# Side chains at a nanobody interface with an isochorismatase-like protein

The target is an isochorismatase-like domain-containing protein from Gammaproteobacteria: MTLIDRHRTSVLFIDMQERLVPEVELGDLFASMCERLMAWLGDQQGGVVVTEHCVDKLGNTVFEVPKTATRLDKTAFSAIKQHSVQVVAPQRQVIVLGMESHVCVFQTVMDLLDAGKQVFVVSDLVASRDPIDKTVALARMQATGAVIVTIEMVLFEWVRNASDESFGSMLKLVKHLRQKKNANS

The starting binder is a nanobody: QVQLVESGGGSVQAGGSLRLSCAASGQTSSLKAVGWFRQAPGKEREGVAALSIFAGLAYYADSVKGRFTVSLDNAKNTVYLQMNSLKPEDTALYYCAASSKFFSGYLSAEKYDYWGQGTQVTVSA

The predicted pose of the binder on its target:
Amino acid sequence: MTLIDRHRTSVLFIDMQERLVPEVELGDLFASMCERLMAWLGDQQGGVVVTEHCVDKLGNTVFEVPKTATRLDKTAFSAIKQHSVQVVAPQRQVIVLGMESHVCVFQTVMDLLDAGKQVFVVSDLVASRDPIDKTVALARMQATGAVIVTIEMVLFEWVRNASDESFGSMLKLVKHLRQKKNANS
Amino acid sequence: QVQLVESGGGSVQAGGSLRLSCAASGQTSSLKAVGWFRQAPGKEREGVAALSIFAGLAYYADSVKGRFTVSLDNAKNTVYLQMNSLKPEDTALYYCAASSKFFSGYLSAEKYDYWGQGTQVTVSA
Repeated sequence: MTLIDRHRTSVLFIDMQERLVPEVELGDLFASMCERLMAWLGDQQGGVVVTEHCVDKLGNTVFEVPKTATRLDKTAFSAIKQHSVQVVAPQRQVIVLGMESHVCVFQTVMDLLDAGKQVFVVSDLVASRDPIDKTVALARMQATGAVIVTIEMVLFEWVRNASDESFGSMLKLVKHLRQKKNANS
Repeated sequence: QVQLVESGGGSVQAGGSLRLSCAASGQTSSLKAVGWFRQAPGKEREGVAALSIFAGLAYYADSVKGRFTVSLDNAKNTVYLQMNSLKPEDTALYYCAASSKFFSGYLSAEKYDYWGQGTQVTVSA
């Protein structure tokens, strides 16, 4: 088990869609934090994958997805049951966020672990309509070998040195996320 | 239940600048995005610039990148479009729009719930 290495990491945004996001507690905050992370990653490197479940029923992703990101639609709950692991998560490390924690996130994480990936689940960027479903899903994913992290752990592991050229923009993002969380607590 | 009123349009020579304003009133705390759109005679309405309010991120059409800047003054509930280095091709009726929903495609007019009446911008050669 190693720290997140930005050069060997895929970032997977699962099902953050128009008809799902409003159903979770603090969905506005959740969506805005994911949008900021997506935009920041677009400035750093490609390797972002976005899934959308049953688009005709659930709508599209609730924030701008850069052209460099890979967009995948699906009807299976696990993204890997319908798209190859090389398309969904080409890198050895996979950061997973989105919804619902206990459905598409859960089944995708279990399949990624089974495929030999090192999976990091961002606990403050996954959501379920019922908080108990999120709690139980995170516990089961961790027990199976997923690494449970927070967004700040992701960002500081991504940028490991205050002298890194990305540190300034990362710190601005961290401050923004903290301010948004405080305003909504 | 949001009302949008544009102002600041007018005539200017190519290379000039204008600043459009869009005053928002009503239930503005529910807004997720605001955008500027334009429609020239005989053309479809097109997205120019948009702001994701909660994320604080701006998005621009390729044709205006580097020349136009969108911003928000929360205290005044006013959205601005600063237009620099104006070209005759920028001549259009400019609309302010807002949405209370999260969505992708901030420059897609079909995604917006609330619309202003528009303000004319004319750029002479």

Residues are numbered sequentially along each chain, without an antibody numbering scheme. All structures and binding changes here come from computational prediction rather than measurement.

## The site

The target offers a helical face, including Asp28, Ala31, Ser32, Glu35 and Arg36, beside a loop running from Thr61 to Glu64. The binder's CDR2 lies against the helix, while CDR3 follows the loop. Binder Ser52, Tyr59 and Tyr106 hydrogen-bond to the target's Glu35, and binder Lys32 and Lys111 form salt bridges with the target's Asp28 and Glu18, respectively.

Each variant is compared with the parent sequence, the best design up to that point.

## Serine 52 to glutamine

Changing serine 52 to glutamine in CDR2 is expected to lower affinity sharply. Serine hydrogen-bonds to the target's Glu35, whereas the variant has no reliably predicted binding pose. Glutamine can also donate hydrogen bonds, so its extra length may be the difficulty.

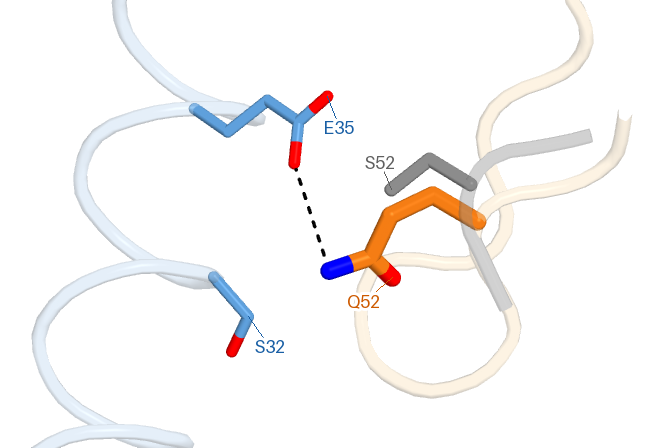
Serine 52 to glutamine near the target's Ser32 and Glu35, with the old side chain gray, the new one orange and target residues blue. Only one of the repeated predictions is pictured each time, with dashes for its possible hydrogen bonds; some don't hold up in repeat predictions, and the text doesn't count them.

## Phenylalanine 103 to arginine

The binder carrying phenylalanine 103 to arginine in CDR3 is predicted to underperform the parent sequence. Its backbone keeps a hydrogen bond to the target's Val62 but loses one to Phe63. Binder Ser104 and Tyr106 also lose backbone bonds, suggesting that the substitution loosens the pairing of the two loops.

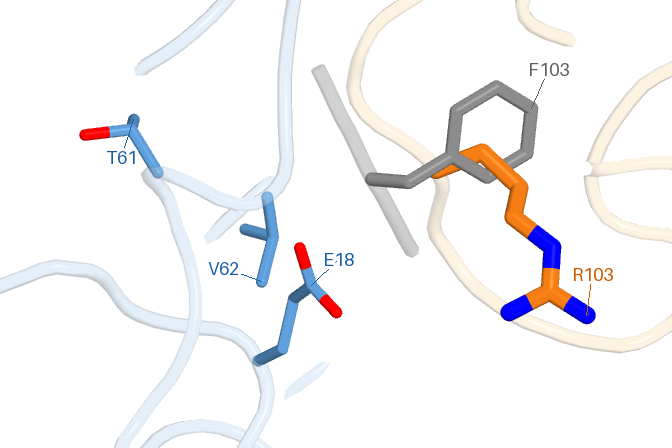
Phenylalanine 103 to arginine, with the target's Glu18, Thr61 and Val62.

## Serine 104 to threonine

Given serine 104 to threonine, the variant is expected to fall far short of the parent sequence. Serine hydrogen-bonds to the target's backbone at Thr61 and Phe63; with threonine, the model finds no convincing pose. The added methyl group plausibly crowds a spot where the two backbones run close together.

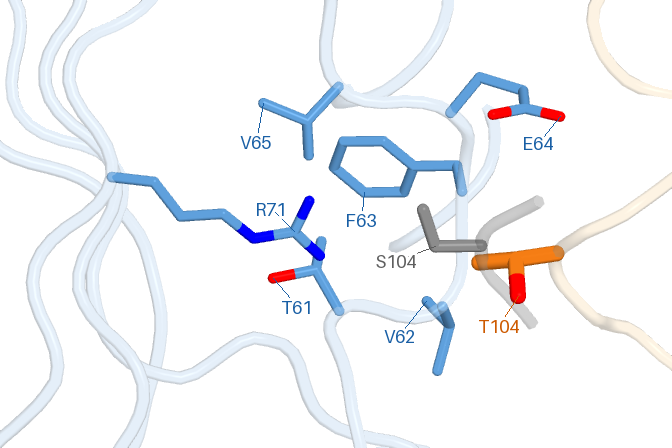
Serine 104 to threonine beside the target's loop, including Thr61, Val62, Phe63 and Glu64.

## Leucine 57 to isoleucine

Predicted affinity after changing leucine 57 to isoleucine is reduced. Both CDR2 side chains rest against the target's Glu35 and Arg36, but binder Tyr106 loses its backbone bond to the target's Glu64. Branching closer to the backbone may subtly alter the fit.

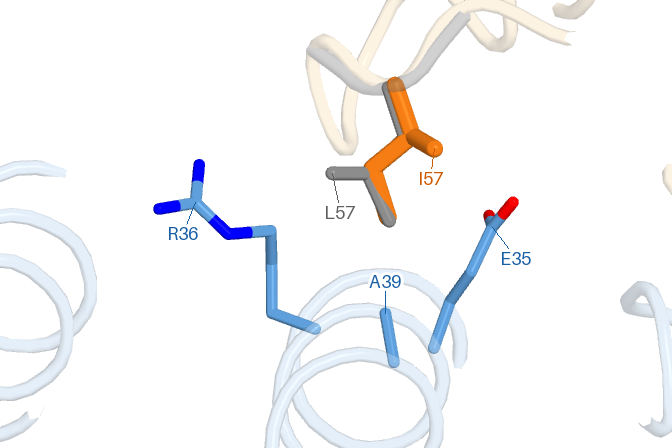
Leucine 57 to isoleucine, with the target's Glu35, Arg36 and Ala39.

## Tyrosine 106 to arginine

Changing tyrosine 106 to arginine in CDR3 probably improves binding, according to the model. Tyrosine's hydrogen bond to the target's Glu35 becomes a salt bridge. Arginine also bonds to the backbone of the target's Val62 and retains the contacts with Glu64, while binder Ala55 gains packing against the target's Ser32. A long, positive side chain seems well suited to lying between two glutamates. This variant becomes the parent sequence.

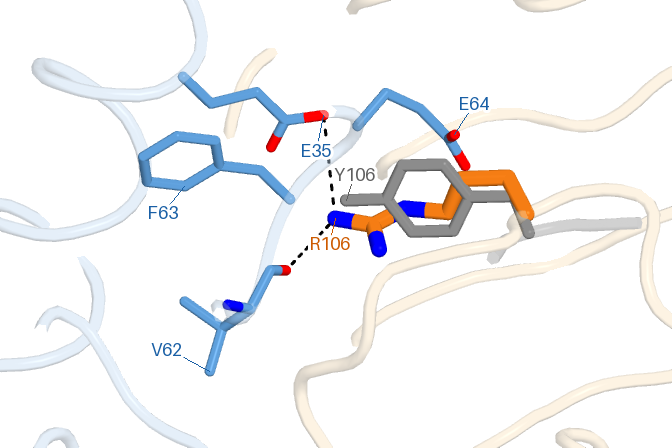
Tyrosine 106 to arginine among the target's Glu35, Val62, Phe63 and Glu64.

## Phenylalanine 103 to leucine

Changing phenylalanine 103 to leucine is expected to lower affinity. Leucine packs against the target's Asp28, Ala31 and Val62, but the backbone bond to Val62 passes to binder Ser104. Binder Gly105 loses its bond to the target's Glu64, and binder Arg106 loses its salt bridge. CDR3 appears to slip along the target, at a cost the new packing does not repay.

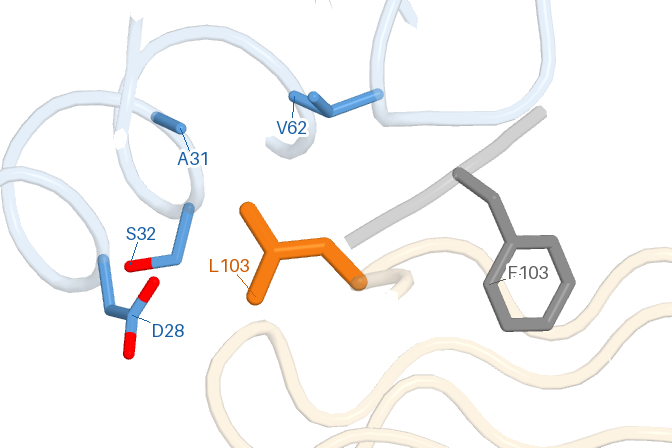
Phenylalanine 103 to leucine, with the old binder laid onto the new pose beside the target's Asp28, Ala31, Ser32 and Val62.

## Phenylalanine 54 to isoleucine

The binder carrying phenylalanine 54 to isoleucine in CDR2 is predicted to outperform the parent sequence. Isoleucine gives up contact with the target's Asp28 but still touches Ser32 and keeps the backbone bond to Lys180. In CDR3, Phe102 gains packing against the target's Pro22, although Phe103 loses its bond to Val62 of the target. The smaller side chain may let the binder settle more closely. The substitution is carried forward.

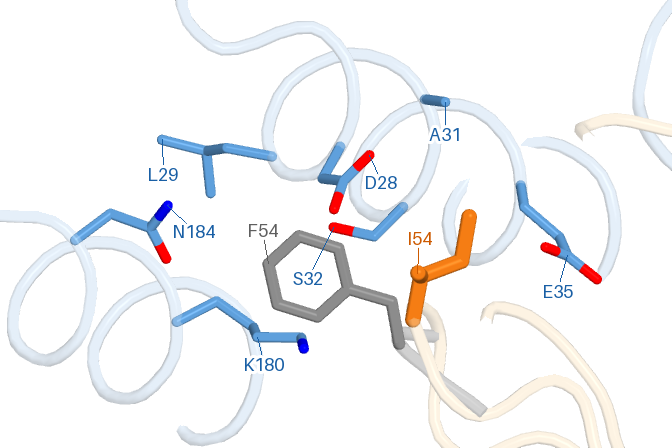
Phenylalanine 54 to isoleucine, with target residues including Asp28, Ala31, Ser32 and Lys180.

## Leucine 57 to isoleucine, alongside Ile54 and Arg106

Given leucine 57 to isoleucine in this newer background, the variant is expected to fall short of the parent sequence. Packing against the target's Glu35 and Arg36 persists, and the contacts do not explain the drop. The preference for leucine thus holds in both backgrounds.

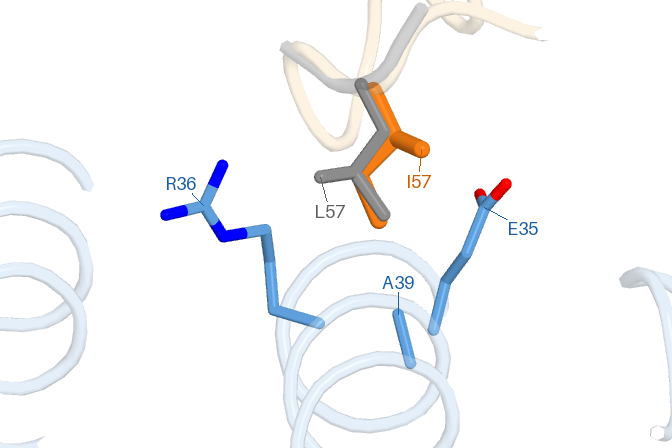
Leucine 57 to isoleucine beside the target's Glu35, Arg36 and Ala39.

## Arginine 106 to glycine

Predicted affinity after changing arginine 106 to glycine is greatly reduced. The salt bridge to the target's Glu35 disappears, and glycine only grazes Glu64. The binder shifts, with its Phe102 and Ser104 losing contacts too, which suggests that the long side chain anchors the rest of CDR3.

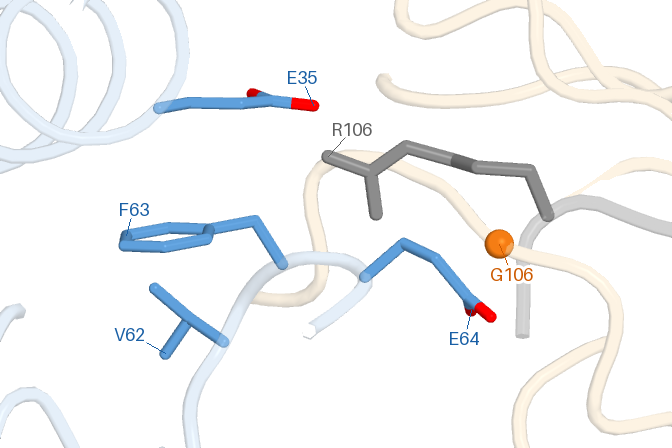
Arginine 106 to glycine, with the target's Glu35, Val62, Phe63 and Glu64.

## Serine 52 to tyrosine

Changing serine 52 to tyrosine probably impairs binding severely, as modelled. The parent's hydrogen bond to the target's Glu35 gives way to an uncertain pose. Tyrosine keeps a hydroxyl but carries it on a large ring, consistent with limited room here.

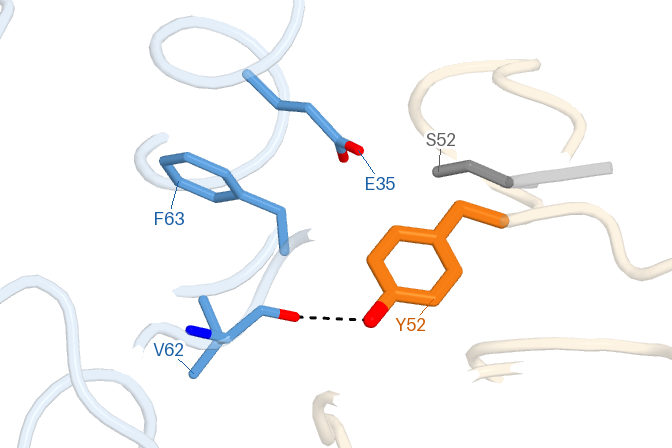
Serine 52 to tyrosine, with the target's Glu35, Val62 and Phe63.

## Alanine 55 to proline

Changing alanine 55 to proline in CDR2 is expected to lower affinity drastically. Alanine nestles against the target's Ser32, Glu35 and Arg36, and its backbone bonds to Arg36 and His176. The variant cannot be placed with confidence. Proline restricts backbone angles and lacks an amide hydrogen, either of which could disrupt this turn.

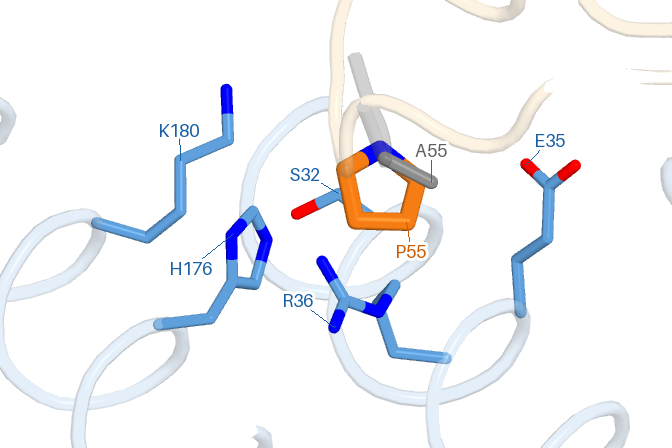
Alanine 55 to proline, with the variant laid onto the earlier pose near the target's Ser32, Glu35, Arg36, His176 and Lys180.

## Lysine 32 to glutamine

The binder carrying lysine 32 to glutamine in CDR1 is predicted to underperform the parent sequence. Neutral glutamine cannot form lysine's salt bridge with the target's Asp28 and hardly reaches it. New packing between binder Ile54 and the target's Lys180 apparently fails to compensate.

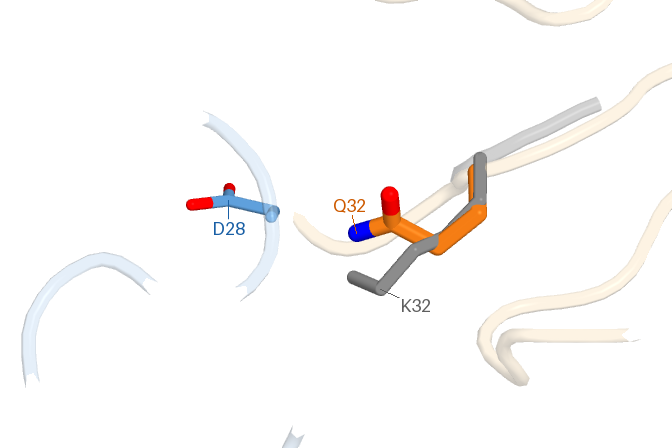
Lysine 32 to glutamine opposite the target's Asp28.

## Serine 52 to aspartate

Given serine 52 to aspartate, the variant is expected to fall well below the parent sequence. No dependable pose emerges. Aspartate would replace a hydrogen-bond donor with a negative charge beside the target's Glu35. Repulsion may contribute, but what glutamine, tyrosine and aspartate share is greater size than serine.

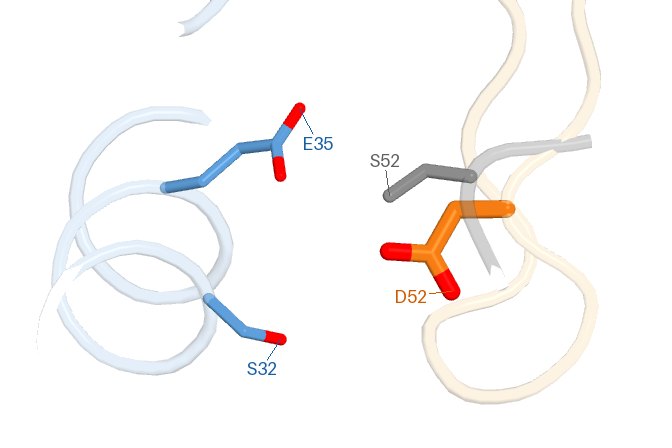
Serine 52 to aspartate near the target's Ser32 and Glu35.

## Arginine 106 to histidine

Predicted affinity after changing arginine 106 to histidine is much reduced. Histidine hydrogen-bonds to the target's Glu64 but loses Glu35. Tyrosine and arginine both reach that glutamate, while glycine and histidine do not, so reach appears to matter alongside charge.

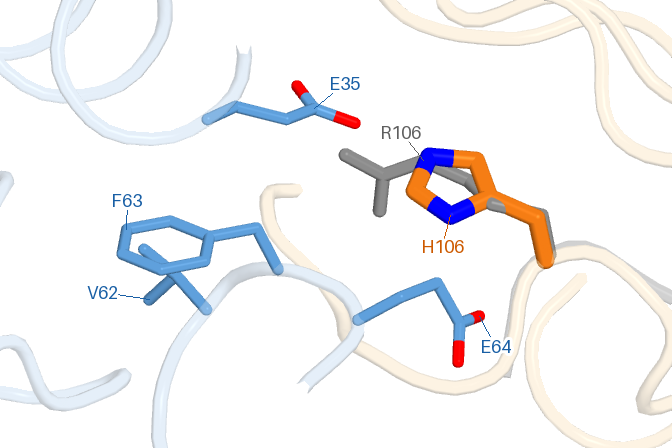
Arginine 106 to histidine among the target's Glu35, Val62, Phe63 and Glu64.

## Tyrosine 59 to phenylalanine

Changing tyrosine 59 to phenylalanine in CDR2 probably weakens binding a great deal, by this prediction. The ring still lies against the target's Glu64, but the hydrogen bond to Glu35 is gone, and binder Ser104 loses contact with the target's Phe63. Only a hydroxyl is removed, which points to that hydrogen bond as important.

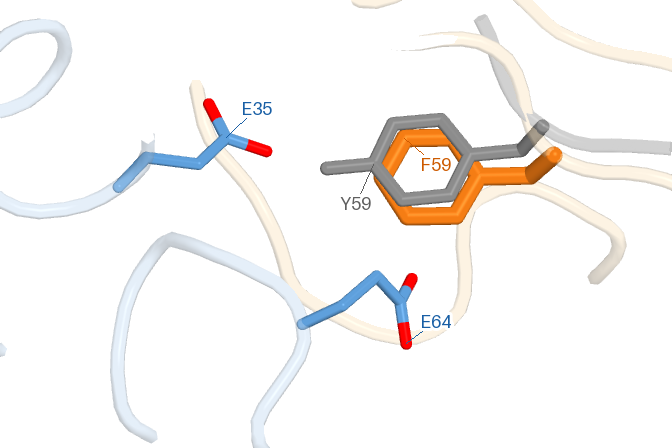
Tyrosine 59 to phenylalanine, with the target's Glu35 and Glu64.

## Serine 104 to glycine

Changing serine 104 to glycine is expected to raise affinity. In this parent, serine bonds to the backbone of the target's Thr61 and touches Phe63. Glycine pairs with Thr61 backbone to backbone, and binder Phe103 gains packing against the target's Glu18. Together with the threonine result, this suggests that the position rewards minimal bulk or a flexible backbone. This variant becomes the parent sequence.

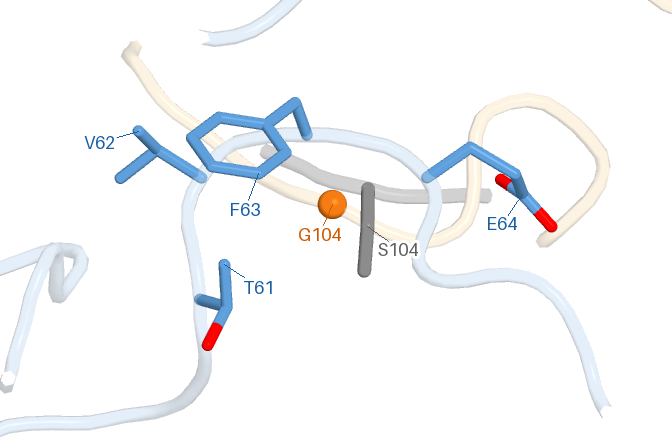
Serine 104 to glycine beside the target's Thr61, Val62, Phe63 and Glu64.

## Isoleucine 53 to phenylalanine

The binder carrying isoleucine 53 to phenylalanine in CDR2 is predicted to underperform the parent sequence. Either side chain only brushes the target's Lys180. Binder Ile54 gains a backbone bond to the target's Ser32, while binder Ala55 loses packing against the target's Arg36, so the effect may be indirect, through the shape of CDR2.

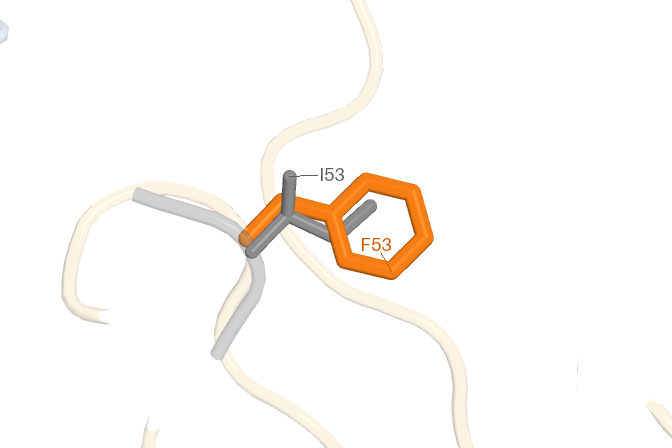
Isoleucine 53 to phenylalanine, with no target residue near enough to be drawn.

## The resulting design

The best design combines tyrosine 106 to arginine, phenylalanine 54 to isoleucine and serine 104 to glycine. It has a confidently modelled interface and is predicted to bind far better than the starting nanobody.

Its sequence is: QVQLVESGGGSVQAGGSLRLSCAASGQTSSLKAVGWFRQAPGKEREGVAALSIIAGLAYYADSVKGRFTVSLDNAKNTVYLQMNSLKPEDTALYYCAASSKFFGGRLSAEKYDYWGQGTQVTVSA

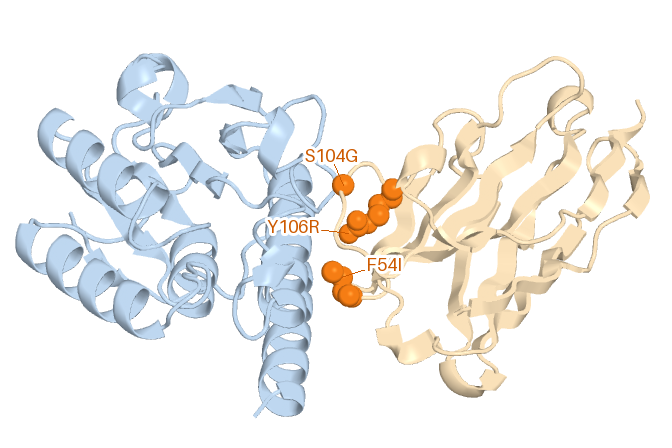
The final complex, with the target pale blue, the binder pale orange and side chains that differ from the start as orange spheres.

## What this target wants from a binder

The predictions favor surrounding the target's Glu35 with well-placed donors: a small serine at binder position 52, a tyrosine hydroxyl at 59 and a long, positive arginine at 106. They also favor a lysine at 32 opposite the target's Asp28.

Against the target's helix, the preferred binder residues are compact and nonpolar: Ile54, Ala55 and Leu57. Along the target's loop, glycine is favored at 104, with phenylalanine at 103. Binder Phe102, Gly105 and Lys111 also make contacts, but no variant tests them.

The predictions argue against extra bulk at 52, 53 or 104, proline at 55, isoleucine at 57, arginine or leucine at 103, and any substitution that gives up a bond to the target's Glu35.